Target, an SMP-30/gluconolaconase/LRE domain-containing protein from Cyanophyceae: MKVDTQGNVYSTGPGGVWIFSPEGKLIDKIAVPEVATNLAWGDQNNQTLYVTANTSVYRIRLQIPGLVSY

Starting antibody Fv: VH: EVQLVESGGDLVKPGGSLKLSCAASRFPVSILSMSWVRQTPDKRLEWVATISSDGGETYYPDSVKGRFTISRDNAKNTLYLQMSSLRSEDTAMYYCARSFLRILEYWGQGTSVTVSS VL: DVVMTQTPLSLPVSLGDQASISCRSSQSLQFSPSITLLHWYLQKPGQSPKVLMYKASNRASGVSDRFSGSGSGTDFTLKISRVEAEDLGVYFCSQSLQLPWTFGAGTKLELK

Folding the sequences together gives this model.
Amino acid sequence: MKVDTQGNVYSTGPGGVWIFSPEGKLIDKIAVPEVATNLAWGDQNNQTLYVTANTSVYRIRLQIPGLVSY
Amino acid sequence: EVQLVESGGDLVKPGGSLKLSCAASRFPVSILSMSWVRQTPDKRLEWVATISSDGGETYYPDSVKGRFTISRDNAKNTLYLQMSSLRSEDTAMYYCARSFLRILEYWGQGTSVTVSS
Amino acid sequence: DVVMTQTPLSLPVSLGDQASISCRSSQSLQFSPSITLLHWYLQKPGQSPKVLMYKASNRASGVSDRFSGSGSGTDFTLKISRVEAEDLGVYFCSQSLQLPWTFGAGTKLELK
Repeated sequence: MKVDTQGNVYSTGPGGVWIFSPEGKLIDKIAVPEVATNLAWGDQNNQTLYVTANTSVYRIRLQIPGLVSY
Repeated sequence: EVQLVESGGDLVKPGGSLKLSCAASRFPVSILSMSWVRQTPDKRLEWVATISSDGGETYYPDSVKGRFTISRDNAKNTLYLQMSSLRSEDTAMYYCARSFLRILEYWGQGTSVTVSS
Repeated sequence: DVVMTQTPLSLPVSLGDQASISCRSSQSLQFSPSITLLHWYLQKPGQSPKVLMYKASNRASGVSDRFSGSGSGTDFTLKISRVEAEDLGVYFCSQSLQLPWTFGAGTKLELK
């Protein structure tokens, strides 16, 4: 699981990445045609979400930056 | 950079049909929710269609339900809006937009549709 | 449908002025205690709309810190601390809590 700067939680699940509010309400999904295995924020300002799947890596430029992990 | 380019706007007669296209760059149209929003001549914005990220659900306001169909072609990386039974009140600039967290993050430049009666 | 009411519809300013735009919704826009699904879009002359603010108070990428958003529930405000020429255009508030997603009529920020 990874968190953006607004506290939304990004979790791999059936059909891709499931995105929950800080309170745990489902707000959105990112569709991935394979089983998603992991995700990470990267690139300048942490605005690119990378999603790994069995055979692919997906790159998604977003308006909401990810949190920098320690 | 994410880019959305609409095309297919035209002058059509009432009762006519038109298919709009939106070519996406730098992301697959299949991964996030996509929407069409129109701007009428009085400059008001109206949401007209959304397709869910997995493509399994489509949504429309009552003003266009049954006349407009949102679809996509993942191989061409293109979103479509099929419009039928067009009316003068459908005259607008039509924008495609990518939705994330229910926010219209990126908008195209628009394509103009005129329905003259 | 959720009705979005913006005031004023026209806001003449001088460069350097502070500007304030109000948006009211006919229903609460709270998705959750921490999330308000109220957004602001800016349409500059001759351009398409672009996201300016999201979830009431958060600036989109690349938006100047001269912009601030506030409010919760049904009453929302967008403020510009010091208007610059690049800020001119039409500001729309929008809700995405429930379908149909709806927009305010717009506030045109223009020079006196």

The site comprised target strand residues N8, Y10, I19, I27 to A31, I60 and R61, and loop residues including Q6, S21 to E23, K25, L26 and L62 to I64. Numbering ran sequentially along each chain. All structures and binding outcomes here were computed predictions, and none was measured. Each round was built on and compared with the parent, the best design so far, which changed only when a round improved on it.

Round 1 paired light-chain S34T and N58Y, and predicted binding was essentially unchanged. In CDR-L1, threonine kept both of serine's hydrogen bonds to target E23 and added packing. In CDR-L2, tyrosine lay against target Q6 without asparagine's hydrogen bond, while light-chain Y54 and K55 each gained one to Q6, perhaps compensating. The starting design remained the parent.

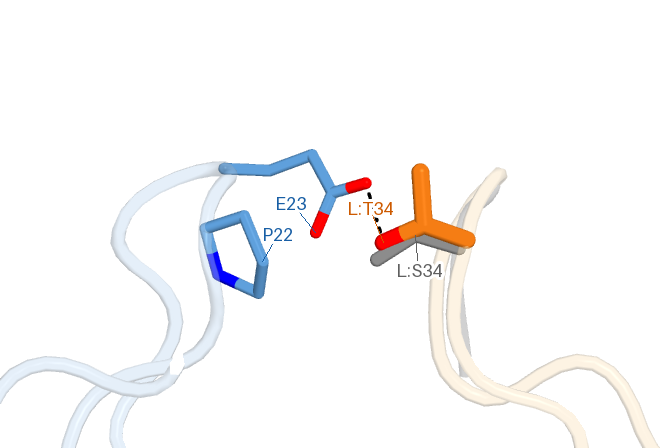
Light-chain S34T beside target P22 and E23, with the old side chain gray, the new one orange and target residues blue. Dashes in these pictures mark polar contacts in a single prediction; the description keeps to bonds found in a majority of the models.

Round 2, light-chain S34Y and L37I, was predicted to bind worse. S34 had hydrogen-bonded to target E23, and L37 had only grazed target I27. The model could not place this variant reliably, so crowding by the bulky tyrosine was only a guess.

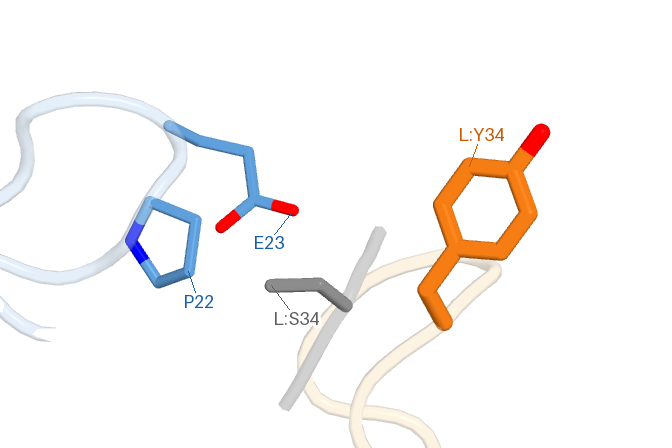
Light-chain S34Y near target P22 and E23.

In round 3, heavy-chain G55R and light-chain A56V made no real difference to predicted binding. These CDR-H2 and CDR-L2 positions had no lasting contact with the target before or after, which probably explained their tolerance.

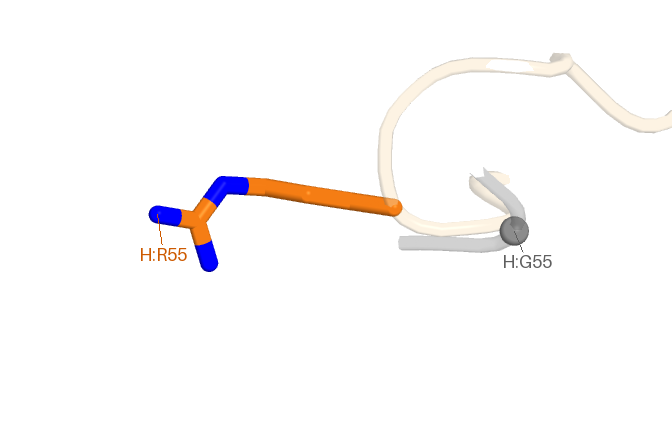
Heavy-chain G55R, with no target residue near enough to draw.

Round 4 brought heavy-chain L32F and D54F, which were predicted to diminish binding. In CDR-H1, F32 extended leucine's contact with target I30 to I60 and L62. In CDR-H2, D54 had brushed target A31, whereas F54 lay against G15, W18 and K29 to A31. The broader contact did not explain the loss, though two added rings may have fitted awkwardly.

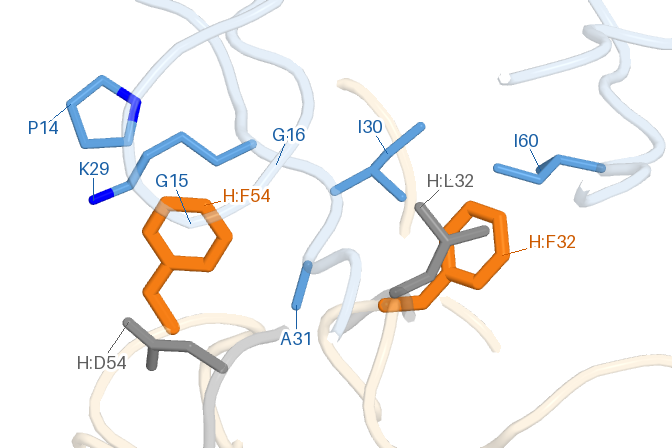
Heavy-chain D54F and L32F among target G15, K29, I30, A31 and I60.

With light-chain Y54R and L97V, round 5 was more likely to bind, by the model. Framework Y54 had rested on target Q6 and I64; arginine instead packed against target Q63 and hydrogen-bonded to it, a suitable pairing of a long donor with a polar residue. Position 97 in CDR-L3 stayed off the target. Heavy-chain L32 also reached target I60, although heavy-chain E105 lost a bond to the target Q63 backbone. Both replacements entered the parent.

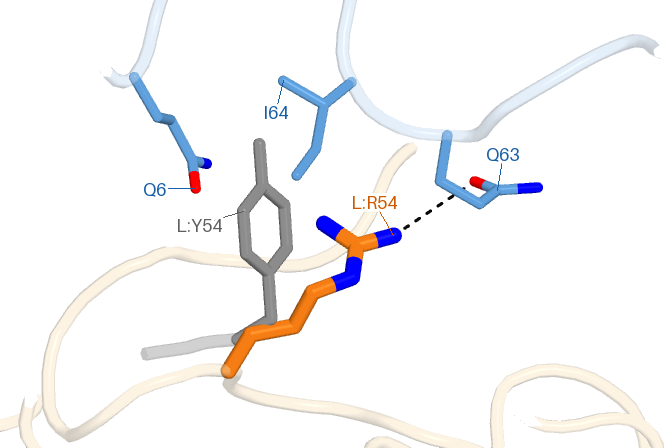
Light-chain Y54R with target Q6, Q63 and I64.

Round 6 combined light-chain L29V with the reversion R54Y and was predicted to bind worse. Tyrosine returned to target Q6 and I64, giving up the hydrogen bond to Q63, and light-chain I35 slipped off target S21 and I27. This supported arginine as the source of the previous gain, though L29V, itself off the target, could have disturbed CDR-L1.

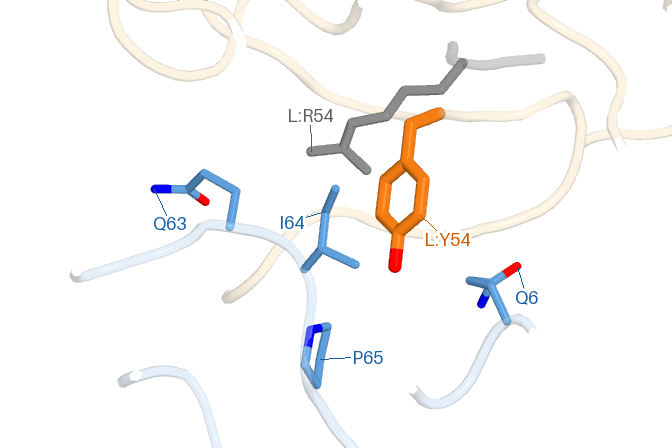
Light-chain R54Y with target Q6, Q63, I64 and P65.

Light-chain A60L and L99E, in round 7, were predicted to boost binding. Alanine in CDR-L2 had made no stable contact, but the longer leucine reached target Q63. Position 99 in CDR-L3 remained clear of the target. Light-chain R54 shifted its packing to target I64, and heavy-chain Y106 lost its hydrogen bond to target Q63. Leucine's new contact was the likelier cause, though it was not tested alone. Both replacements were carried forward.

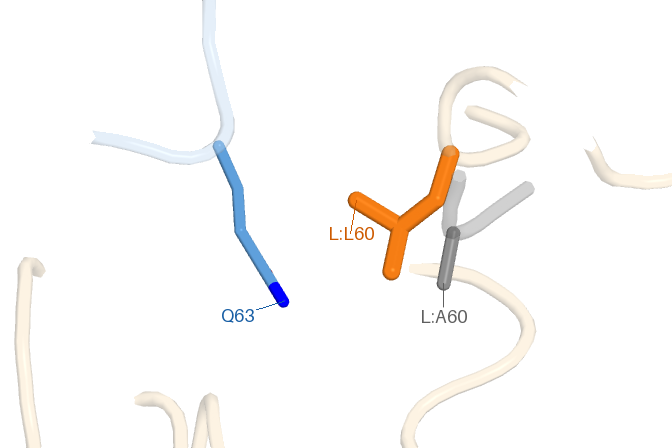
Light-chain A60L next to target Q63.

Round 8, heavy-chain S53A and F100S, was far less likely to bind, by the model. Alanine removed the CDR-H2 hydroxyl that had bonded to the target K29 backbone. In CDR-H3, F100 had covered target Y10, I19, D28, I30 and L62, while serine only skimmed D28. Uncovering this largely hydrophobic patch and losing the bond could both have been costly.

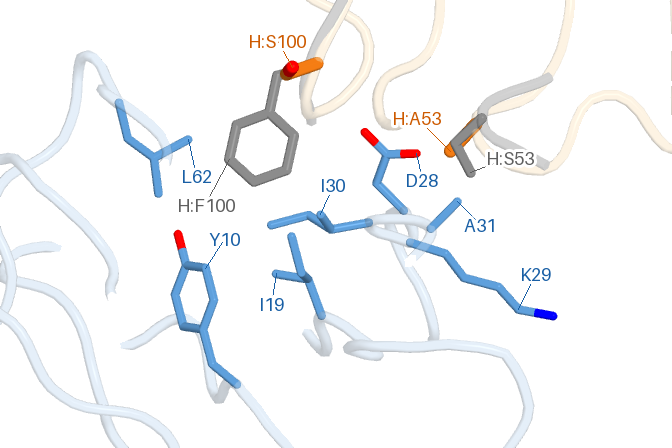
Heavy-chain F100S and S53A with target Y10, I19, D28, K29, I30 and L62.

In round 9, heavy-chain F100Y and light-chain F31M were predicted to diminish binding sharply. Tyrosine hydrogen-bonded to target Y10 and packed against Y10, L62 and I64, but left I19, D28 and I30. In CDR-L1, methionine still touched target K25 but lost phenylalanine's backbone hydrogen bond to it and the packing on I27. Neighbouring light-chain S32 and P33 also lost contacts with target E23, suggesting that the loop had shifted.

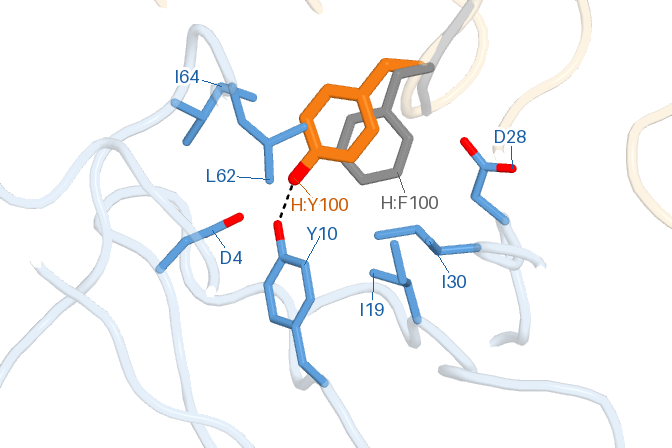
Heavy-chain F100Y with target Y10, I19, I30, L62 and I64.

The round 10 design, with heavy-chain Y106W and light-chain I35Q, was predicted to bind worse. Tryptophan in CDR-H3 lay against target Q63, as tyrosine had. Glutamine in CDR-L1 stayed on target S21 and added a hydrogen bond to N8, but light-chain F31 came off target I27. The new polar bond may not have repaid the lost hydrophobic contact.

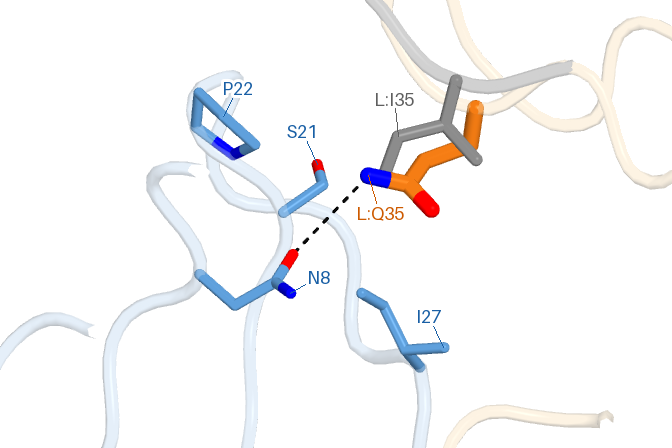
Light-chain I35Q with target N8, S21, P22 and I27.

Round 11 introduced light-chain F31D and L60E, and the design was much less likely to bind, by the model. Aspartate formed a salt bridge with target K25 but gave up the backbone bond there and the contact with I27. Glutamate scarcely reached target Q63, where leucine had packed. Heavy-chain R102 also left target I27 and sat near the like-charged K25. Charge seemed a poor substitute for nonpolar packing at one or both positions.

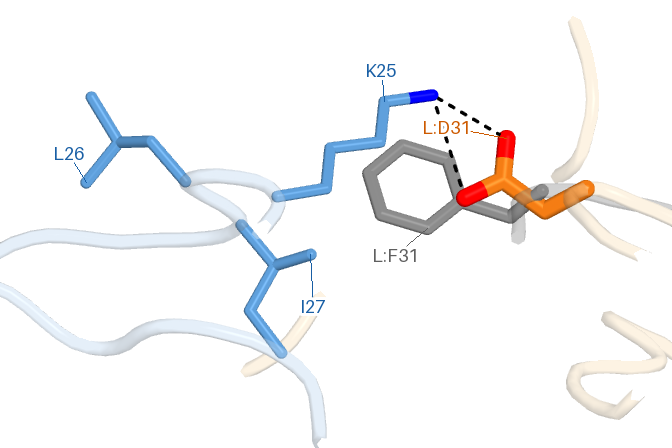
Light-chain F31D with target K25, L26 and I27.

For round 12, heavy-chain S99T and light-chain K55N were predicted to improve binding. Threonine in CDR-H3 only grazed target D28, like serine. Asparagine in CDR-L2 largely withdrew from target Q6, losing lysine's hydrogen bond and packing. These contacts did not explain the gain, but light-chain F31 now touched target L26, and light-chain S34 and I35 touched target P22, hinting at a better-seated CDR-L1. The pair joined the parent.

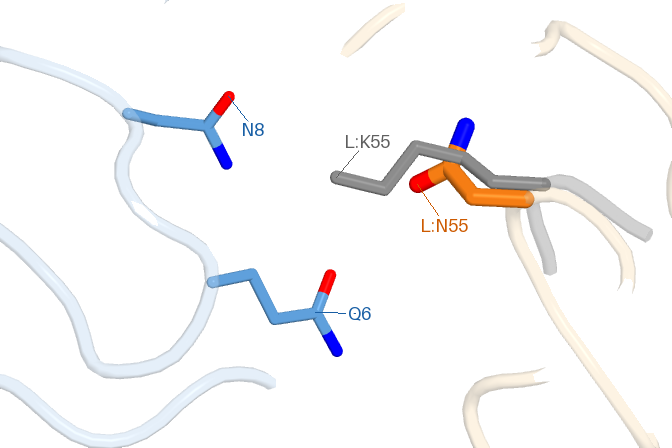
Light-chain K55N near target Q6 and N8.

Heavy-chain R98W and light-chain N58F left the round 13 design less likely to bind, by the model. R98 in CDR-H3 had hydrogen-bonded to the target R61 backbone, whereas tryptophan found no stable contact. F58 touched target Q6 but could not hydrogen-bond to it. Since a ring at light-chain 58 had been tolerated in round 1, the lost arginine was the stronger suspect.

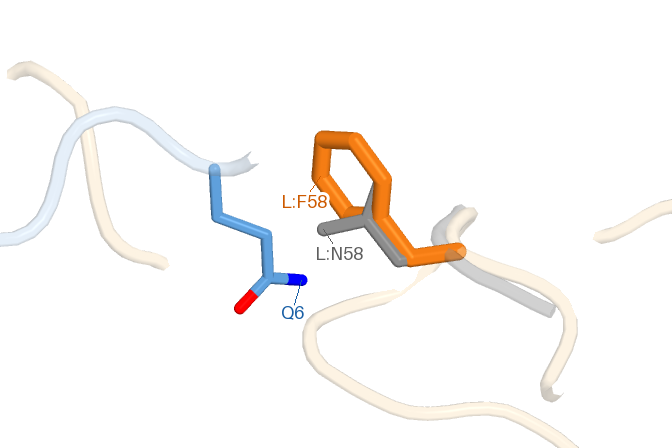
Light-chain N58F beside target Q6.

Round 14, heavy-chain L101G and E105M, was predicted to bind far worse. In CDR-H3, L101 had packed against target I19 and I27 and made a backbone hydrogen bond to D28, while E105 had packed against and bonded to target Q63. No reliable bound structure emerged. Glycine may have both uncovered the isoleucines and loosened the loop, but methionine's share was unknown.

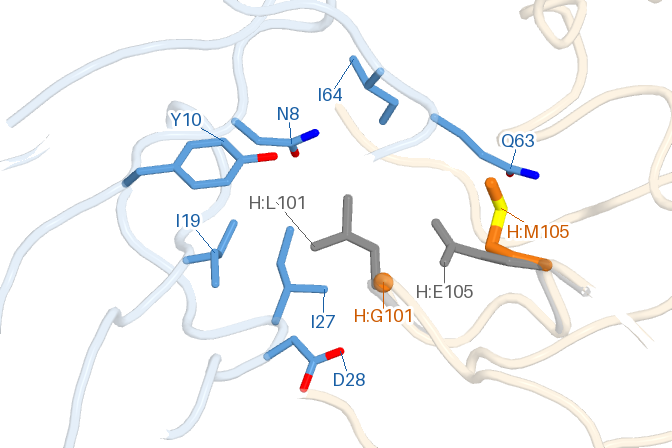
Heavy-chain L101G and E105M laid onto the parent's pose, with target I19, I27, D28, Q63 and I64.

After heavy-chain I31L and F100L in round 15, the design was about as likely to bind, by the model. In CDR-H1, L31 kept the backbone-to-backbone bond with target A31 and the contact with I60, and added Y58. L100 retained only target I30 from phenylalanine's broad patch. Either a smaller hydrophobic residue sufficed there, or L31 offset the loss. The parent stayed as it was.

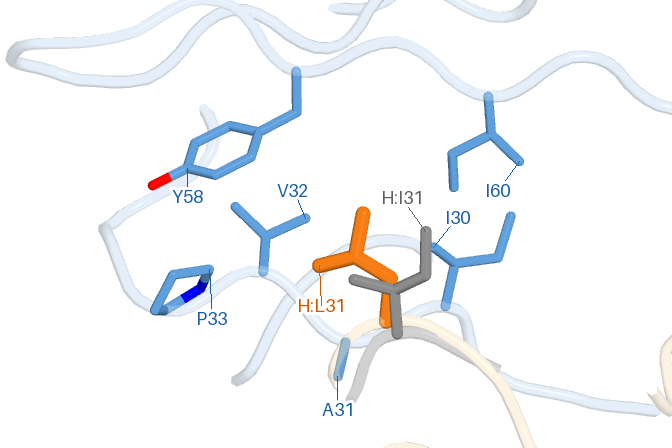
Heavy-chain I31L with target I30, A31, Y58 and I60.

Round 16 paired heavy-chain F100Y with light-chain F31Y, a combination predicted to diminish binding greatly. Y100 again hydrogen-bonded to target Y10 and moved from I19, D28 and I30 toward I64. Y31 kept its contacts with target K25 and I27, trading packing on L26 for a bond to its backbone. With that position largely preserved, the added hydroxyl at heavy-chain 100 looked the more probable cause.

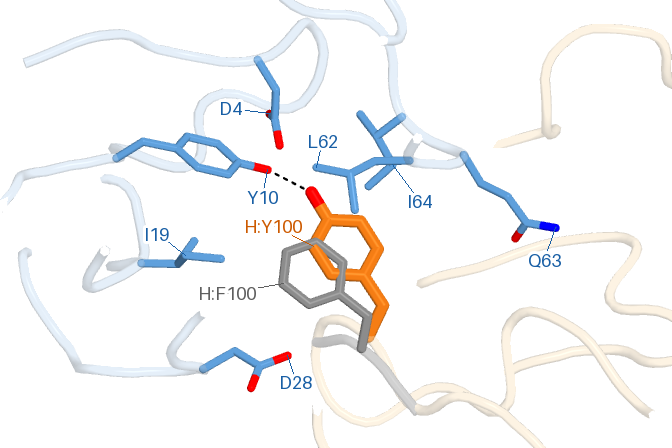
Heavy-chain F100Y with target Y10, I19, D28, L62 and I64.

With light-chain F31L and N58I, round 17 was predicted to bind much worse. Leucine held on to target K25 but no longer reached L26 or I27. Isoleucine touched target Q6 without asparagine's hydrogen bond. That bond had seemed dispensable in round 1, which pointed toward the missing ring at light-chain 31.

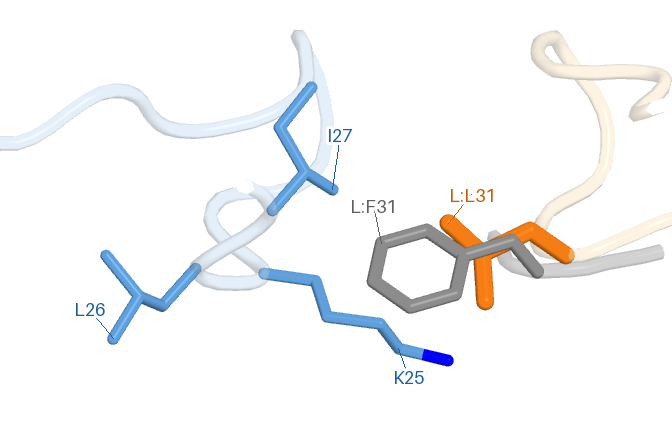
Light-chain F31L with target K25, L26 and I27.

In round 18, heavy-chain F100W and light-chain S34N made the design far less likely to bind, by the model. Tryptophan touched the same target residues as phenylalanine. Asparagine kept a hydrogen bond to target E23 but lost the backbone bond and the contact with P22, and light-chain F31 left target L26. Either an oversized ring or a displaced CDR-L1 could have been responsible.

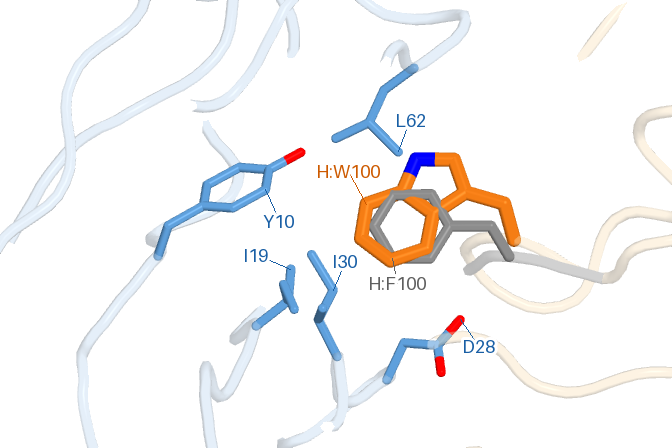
Heavy-chain F100W with target Y10, I19, D28, I30 and L62.

The best design came from round 12 and carried heavy-chain S99T and light-chain Y54R, K55N, A60L, L97V and L99E. It was predicted to bind far better than the start, with a confidently modelled interface.

Its sequence: VH: EVQLVESGGDLVKPGGSLKLSCAASRFPVSILSMSWVRQTPDKRLEWVATISSDGGETYYPDSVKGRFTISRDNAKNTLYLQMSSLRSEDTAMYYCARTFLRILEYWGQGTSVTVSS VL: DVVMTQTPLSLPVSLGDQASISCRSSQSLQFSPSITLLHWYLQKPGQSPKVLMRNASNRLSGVSDRFSGSGSGTDFTLKISRVEAEDLGVYFCSQSVQEPWTFGAGTKLELK

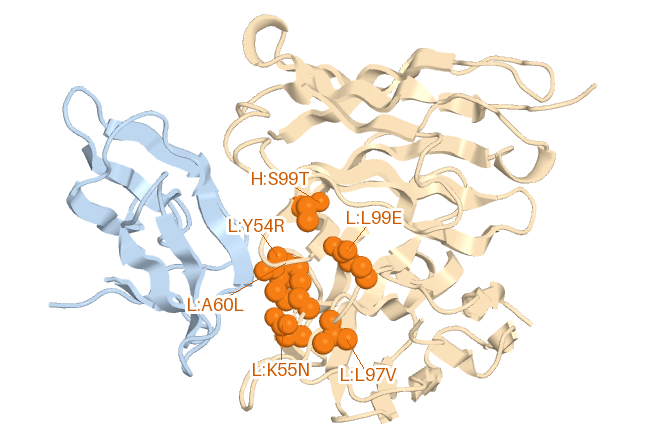
The whole final complex, with the target pale blue, the binder pale orange and side chains that differ from the start as orange spheres.

The predictions favored hydrophobic cover for the target's strands: heavy-chain F100 over target Y10, I19, I30 and L62, heavy-chain L101 over target I19 and I27, and light-chain F31 across target K25 to I27. Leucine was tolerated at heavy-chain 100 alongside I31L, and aliphatic residues suited heavy-chain 31 and 32 near target I60. Around this core, the model favored hydrogen-bond donors to the target backbone, heavy-chain S53 to K29 and R98 to R61, and a small hydroxyl residue at light-chain 34 for target E23. Target Q63 appeared best served by a long donor at light-chain 54 and nonpolar packing from light-chain 60.

The predictions disfavored designs with serine, tyrosine or tryptophan at heavy-chain 100, glycine at heavy-chain 101, added rings at heavy-chain 32 and 54, larger residues than threonine at light-chain 34, or any tested replacement of light-chain F31. Because replacements always came in pairs, these preferences remained inferences. A new hydrogen bond or salt bridge generally failed to rescue predicted binding when hydrophobic packing on the target's strands was lost.